# A nanobody against ribonuclease P protein

The target is the ribonuclease P protein component from Thermodesulfobacteriota.

Target sequence: MGFKLPKTALLRNPAQYSVVYRQGKRLRGAHFSLIYIDNDYGFNRLGISVHGVKKAVLRNRMKRIIREFFRLHRDFLPPGKDIVFAVRKECALKNPHEISVAVANAVHNSLPNKNGRRR

Starting nanobody, numbered sequentially along the chain: QVKLEESGGGSVQTGGSLRLTCAASGRTSGVQLVGWFRQAPGKEREFVSGILLVNGITGYADSVKGRFTISRDNAKNTVDLQMNSLKPEDTAIYYCAAARNLYITDRESYYDYWGQGTQVTVSS

Structure prediction before any mutation:
């Protein structure tokens, strides 16, 4: 069975993004911040915001890479979150594997001092 | 699916060492977290240690920190648990478990795949 990413797993409109930005918890990484809130759906939903990049081709390539990462790693945070990648202008990550390393580092760096685990 | 097989269990005296190996096979491309759990007779299964395959970050239960070391070999699809300074209270069935999470968790319900377990017995 392949890991297809249904459209229902994506944040689609500005209001959904706005709620996450206003109310979300933030995990700071070197290439992006992850901002998330609980949702009522029981599965994770993905939003992507690429900051400061004028060329649509470059923005769209970054979005494709992050969507592919999410297709492979739907549960990278506990389920039931709306999650926005707030991607910095300087992000030069090239593939889903590099996204996964950056995500793992961002989550780890945000943990309180508890033996490297999240409850 | 993913298949996990534990090996390296056995009996040792207090103060001894054992090395457990968890070998993964099948469709492992989505597996990012490997953990060890243990269950002593009459007790609930508890988290021992975990490792993230993508970056090698590790986590340990307080009861084993400093005595146990978890490590990975991505080329062999194996994760090892080196157990030193073993005590009788370390006697348990040890289970390897795998998840897609990109963070270490001690919650059993987040691990999708489980091995059959290997017995570790530490005698006085």

All structures and effects on binding described here are computed, and none has been measured.

## The target's helix and Phe76 loop

The first mutant combines I57H in CDR2 with N101V in CDR3, and it ranks far better than the start. The binder's His57 rests against target His108, as the isoleucine did. At binder position 101, asparagine only grazed target Asp75, whereas valine settles onto target Phe76, a plausible partner for a nonpolar side chain.

Nearby, the binder's Leu102 gains a backbone hydrogen bond with target Phe76 and leaves target His73, which now hydrogen-bonds to the binder's Gln32. The binder's Lys65 meets target Asn115, while its Tyr103 leaves Phe76. Neither replacement can be credited alone, and both are carried forward in the running best.

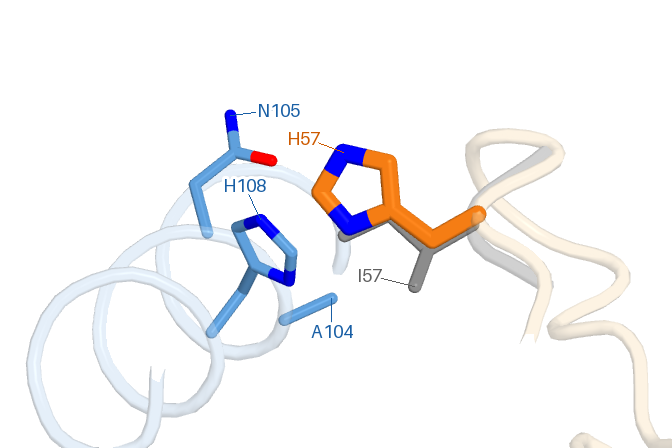
I57H near target Ala104, Asn105 and His108, with the old side chain in gray, the new one in orange and target residues in blue. Here and below, any dashes link polar atoms that lie close in one sampled model; the discussion ignores those that don't recur across predictions.

Y103R, in CDR3, is expected to reduce affinity. The binder's tyrosine lies across target Leu77, Pro78 and Val107, but arginine keeps only Val107. Contacts from the binder's Lys65 and Arg107 to the target's C-terminal tail also disappear. A flexible, charged chain probably covers this nonpolar patch less well than a flat ring, so tyrosine stays.

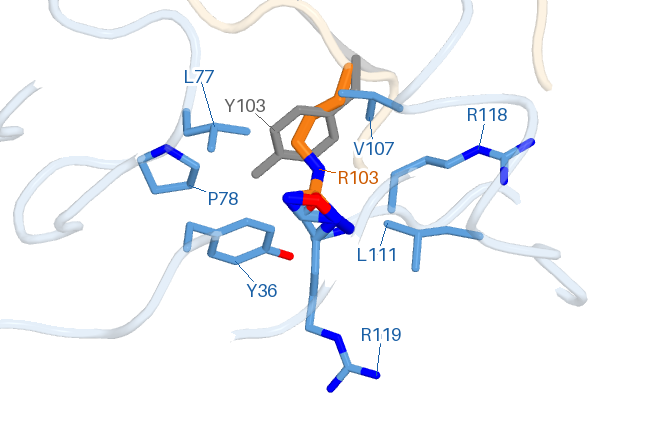
Y103R with target Leu77, Pro78, Val107, Arg118 and Arg119.

The H57Y mutant comes out behind the running best in the prediction. Both rings lean on target His108, so the contacts do not explain the difference. The smaller histidine may simply fit more comfortably, and it is retained.

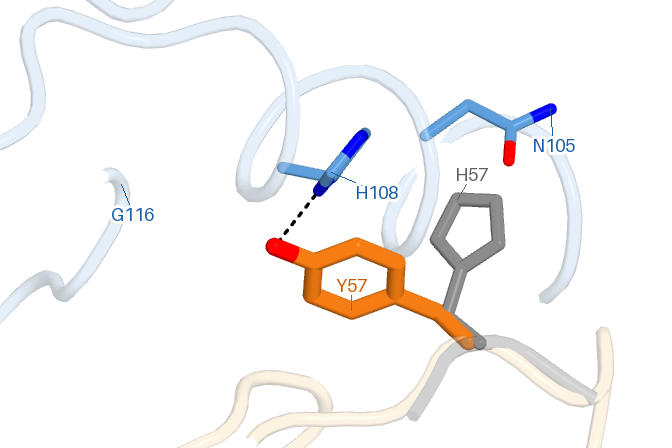
H57Y beside target Asn105, His108 and Gly116.

Pairing V54A with Y103W is predicted to be very harmful. In CDR2, the binder's Val54 touches Ser100 and Val101 on the target helix, and the shorter alanine reaches only the latter. Tryptophan keeps target Pro78 and Val107 and adds Arg118, but gives up Leu77. The binder's own Val101 also comes away from target Phe76. Lost coverage at either site could be responsible, and neither replacement is kept.

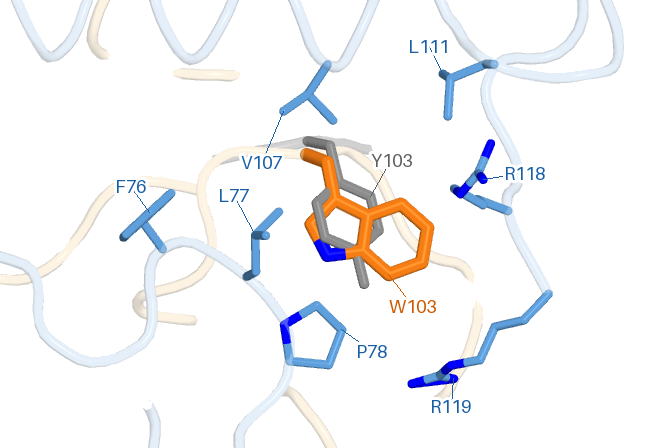
Y103W among target Phe76, Leu77, Pro78, Val107 and Arg118.

With N55R and L102I, the binder ranks far worse. Its Asn55 had hydrogen-bonded to target Asn105, while its Leu102 nestled among target Phe69, Phe76, Ser100 and Val103. The mutant cannot be placed reliably on the target, so there are no new contacts to read. Arginine may be too long for the hydrogen bond, or isoleucine, which branches closer to the backbone, may fit the pocket poorly.

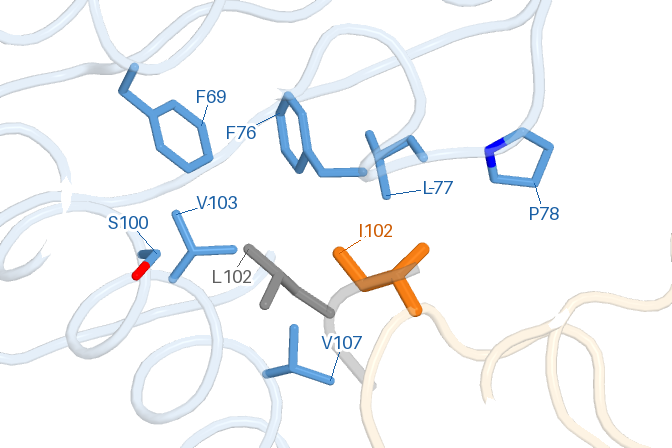
L102I with target Phe69, Phe76, Ser100 and Val103.

## CDR3 and the target's charged residues

D106L together with R107Q is expected to reduce affinity sharply. The binder's Asp106 only brushes target Arg118 and Arg119, and leucine makes fuller contact, with Arg117 and Arg118. However, Gln107 loses the hold that the binder's arginine had on target Arg119, and the binder's Lys65 leaves target Asn115. Removing a negative charge beside a run of arginines may cost more than the added contact returns. The running best is unchanged.

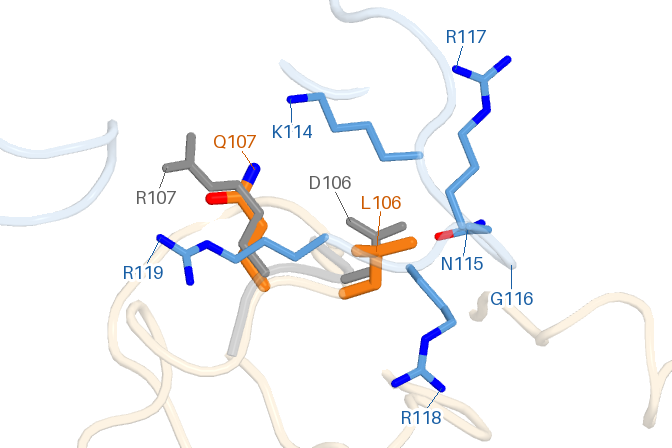
D106L and R107Q along the target's tail, from Lys114 to Arg119.

R100Y ranks worse than the running best. The binder's Arg100 forms a salt bridge with target Asp75, which a neutral tyrosine cannot reproduce, and the ring merely skims target His73. The binder's Gln32 and Lys65 lose their contacts as well. The charge pair probably helps hold this edge of the interface, and arginine stays.

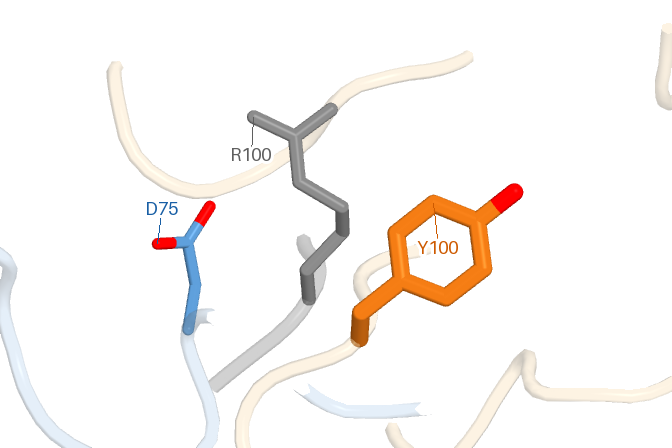
R100Y next to target Asp75.

The mutant carrying I104Y and D106N comes out far behind in the prediction. The binder's Ile104 has no stable partner in the running best, and tyrosine only just reaches target Leu111. Asn106 loses even the aspartate's light contact with the tail.

The binder also shifts on the target. Its Leu102 regains target His73 and its Tyr103 regains target Phe76, but the salt bridge to Asp75, the hydrogen bond to His73 and the contact with Asn115 are lost. The cost may thus be spread well beyond the replaced positions.

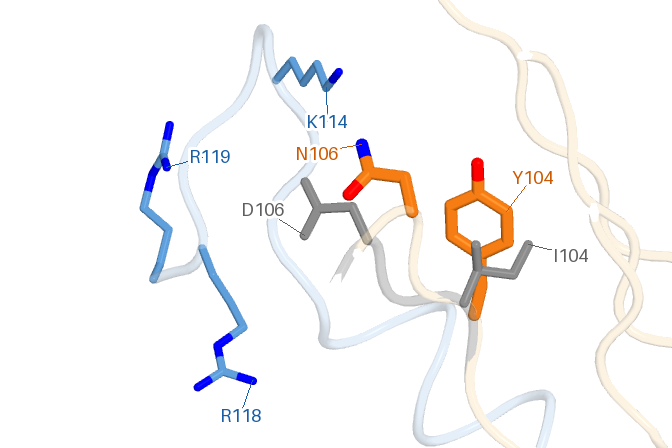
I104Y and D106N near target Lys114, Arg118 and Arg119.

## Around target His73, Asn105 and Pro78

S29T in CDR1 with N55Y in CDR2 is predicted to be strongly harmful. The binder's Ser29 had only a glancing contact with target His73, and its Asn55 had the hydrogen bond to target Asn105. No trustworthy binding arrangement emerges for the mutant. Both mutants that put a large residue at position 55 behave this way, suggesting a need for a small polar side chain, though each carries a second replacement.

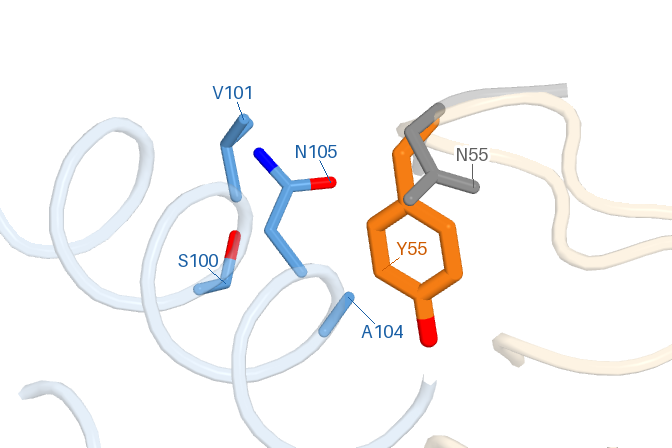
N55Y facing target Ser100, Val101, Ala104 and Asn105.

Y103F and Y110F together rank worse. Each removes a hydroxyl from a CDR3 ring. The binder's Phe103 still covers target Leu77, Pro78 and Val107, and its Phe110 still rests on target Pro78. The contacts offer no clear reason for the decline, and both tyrosines remain.

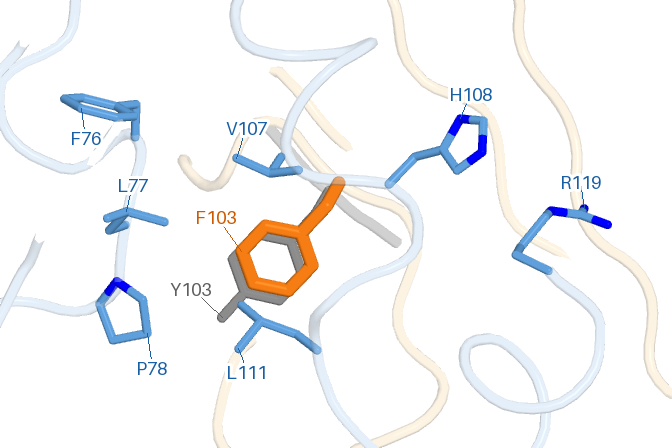
Y103F with target Phe76, Leu77, Pro78 and Val107.

Q32N, in CDR1, is expected to enhance affinity. The binder's glutamine and its replacement both hydrogen-bond to target His73, so no new contact accounts for the gain. Asparagine is one methylene shorter and may give up less freedom in making that bond. This mutant becomes the running best.

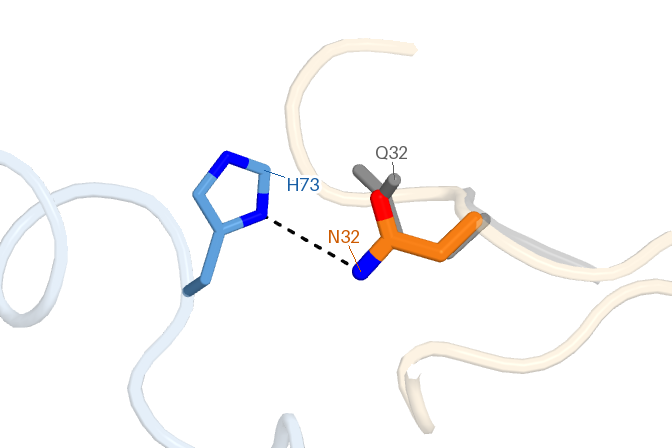
Q32N beside target His73.

## CDR3 along the C-terminal tail

The combination of I104V and D112N comes out ahead in the prediction. Where the binder's Ile104 had no lasting contact, valine lies against target Arg117 and makes a backbone hydrogen bond with target Arg118. Binder position 112 has no steady partner as either aspartate or asparagine.

The contacts point toward the valine, whose smaller size may help the backbones meet. Still, isoleucine made these same contacts in the starting design, and an indirect effect of the charge change at 112 cannot be excluded. Both replacements join the running best.

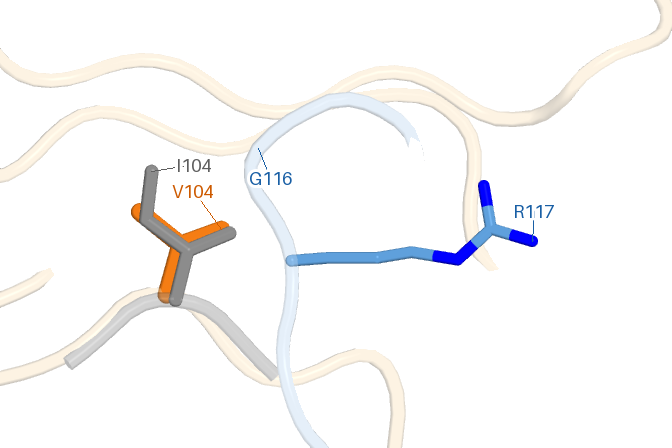
I104V against target Gly116 and Arg117.

Y103Q ranks far worse than this new running best. The binder's Tyr103 now spans target Leu77, Pro78, Val107 and Arg118, and glutamine keeps only the last two. The binder's Val101 loses target Leu77, and its framework residues Phe47 and Tyr60 lose target Arg117. As with arginine here, a flexible polar chain leaves Leu77 and Pro78, supporting the inference that the patch suits a ring.

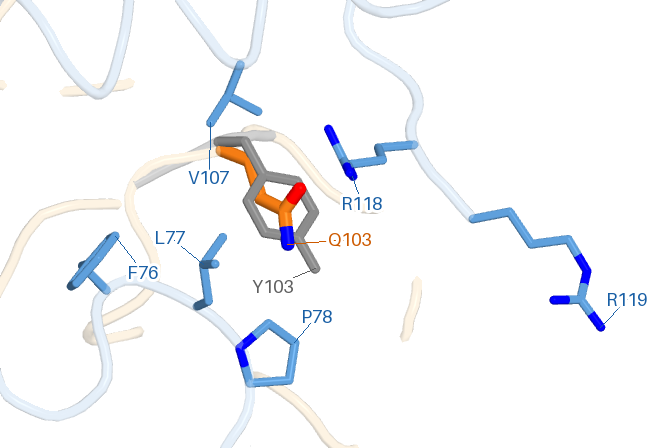
Y103Q among target Leu77, Pro78, Val107 and Arg118.

R100K with D106N is predicted to be harmful. The binder's Lys100 preserves the salt bridge to target Asp75. Its Asp106, however, now forms salt bridges with target Arg117 and Arg119, and neutral asparagine finds no stable contact. The binder's Phe47 and Tyr60 also release Arg117, and its Val104 loses the backbone bond to target Arg118. The missing negative charge is the likelier cause, although it is not tested alone. Neither replacement is kept.

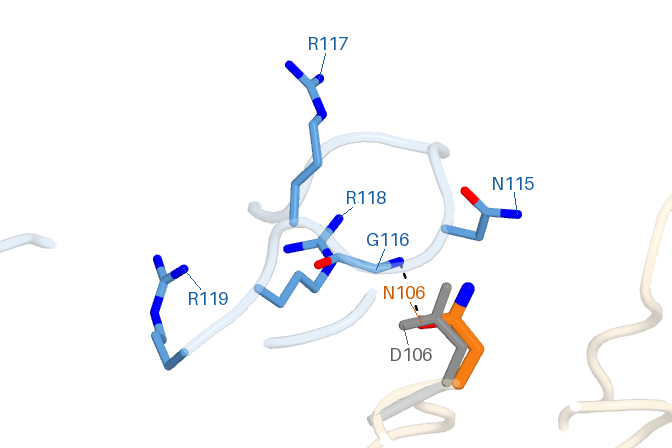
D106N beside the target's tail, from Asn115 to Arg119.

## The Phe76 pocket and His108

Combining N32S with L102G is expected to reduce affinity greatly. The binder's Asn32 had bonded to target His73, and its Leu102 had filled the pocket lined by target Phe69, Phe76, Ser100 and Val103. The prediction gives this mutant no dependable position on the target. Glycine would leave the pocket empty and make CDR3 more flexible, while serine may fall short of His73.

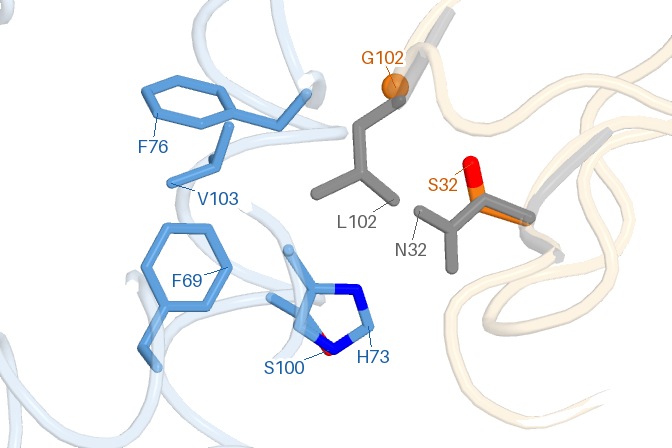
L102G and N32S, laid onto the earlier design's pose, with target Phe69, His73, Phe76, Ser100 and Val103.

The T58Q and V101L mutant comes out well behind in the prediction. Binder position 58 only grazes target Asn115 and Gly116 with either residue. The binder's Val101 sits against target Phe76, Leu77 and Pro78, but the longer leucine meets Asp75 instead, and the binder's Arg100 loses its salt bridge there.

The binder's His57 gains a hydrogen bond to target His108 and its Leu102 reaches target Ala104, evidently without making up the loss. Position 101 seems to need compactness as well as hydrophobicity, and valine stays.

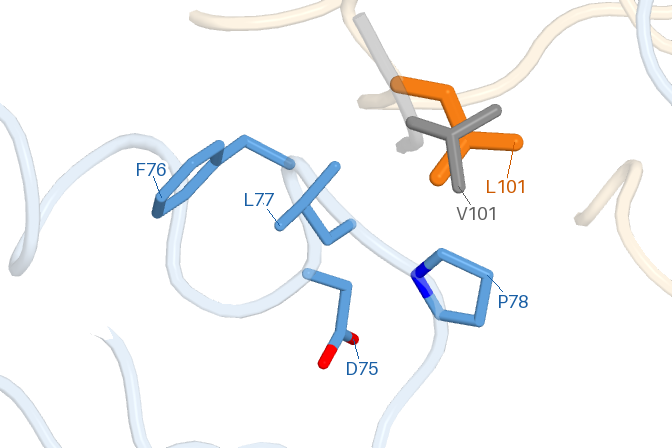
V101L with target Asp75, Phe76, Leu77 and Pro78.

H57F with V104P ranks far worse. The binder's Phe57 rests on target His108, as histidine does. Its Pro104, though, loses both the contact with target Arg117 and the backbone bond to target Arg118, and its Tyr60 no longer bonds to Arg117. Proline lacks a backbone NH and constrains the loop, which could explain the loosened tail, but phenylalanine may share the cost.

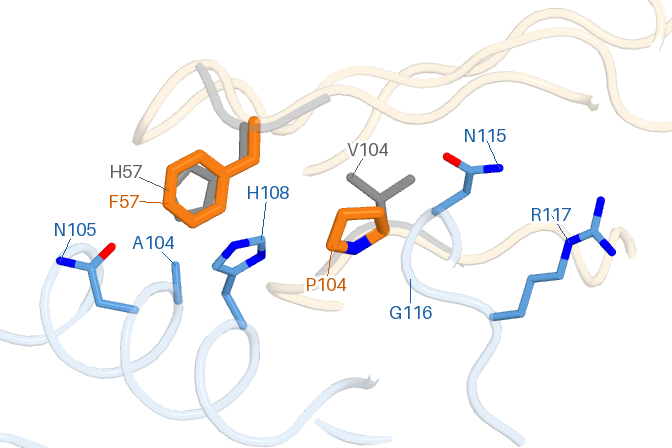
V104P and H57F near target His108, Asn115, Gly116 and Arg117.

## What this target wants from a binder

The best design overall is the one reached with I104V and D112N, which also carries I57H, N101V and Q32N. It ranks far better than the start, and its interface is predicted with confidence.

Final sequence: QVKLEESGGGSVQTGGSLRLTCAASGRTSGVNLVGWFRQAPGKEREFVSGILLVNGHTGYADSVKGRFTISRDNAKNTVDLQMNSLKPEDTAIYYCAAARVLYVTDRESYYNYWGQGTQVTVSS

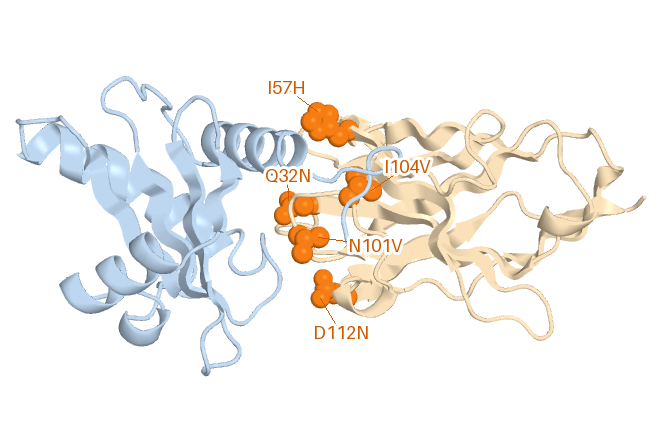
The final complex, with the target in pale blue, the binder in pale orange and side chains that differ from the start as orange spheres.

The predictions favor a nonpolar center in CDR3. Binder position 101 suits a compact valine against target Phe76, Leu77 and Pro78. Position 102 suits leucine, in the pocket by target Phe69 and Val103. Position 103 suits tyrosine, across target Leu77, Pro78 and Val107, with the binder's Tyr110 also meeting Pro78.

Complementary charges are favored on either side: the binder's Arg100 for target Asp75, and its Asp106 for target Arg117 and Arg119. The binder's Val104 and Thr105 bond to the backbone of target Arg118, while its framework residues Phe47, Tyr60, Asp62 and Lys65 help hold the tail. In CDR1 and CDR2, the preferred side chains are modest in size: Asn32 for target His73, Val54 for target Ser100 and Val101, Asn55 for target Asn105, and His57 for target His108.

The predictions argue most directly against flexible polar residues at binder position 103 and tyrosine at 57 or 100. Evidence from paired replacements also discourages large residues at 55, leucine at 101, isoleucine or glycine at 102, proline or tyrosine at 104, and loss of the negative charge at 106.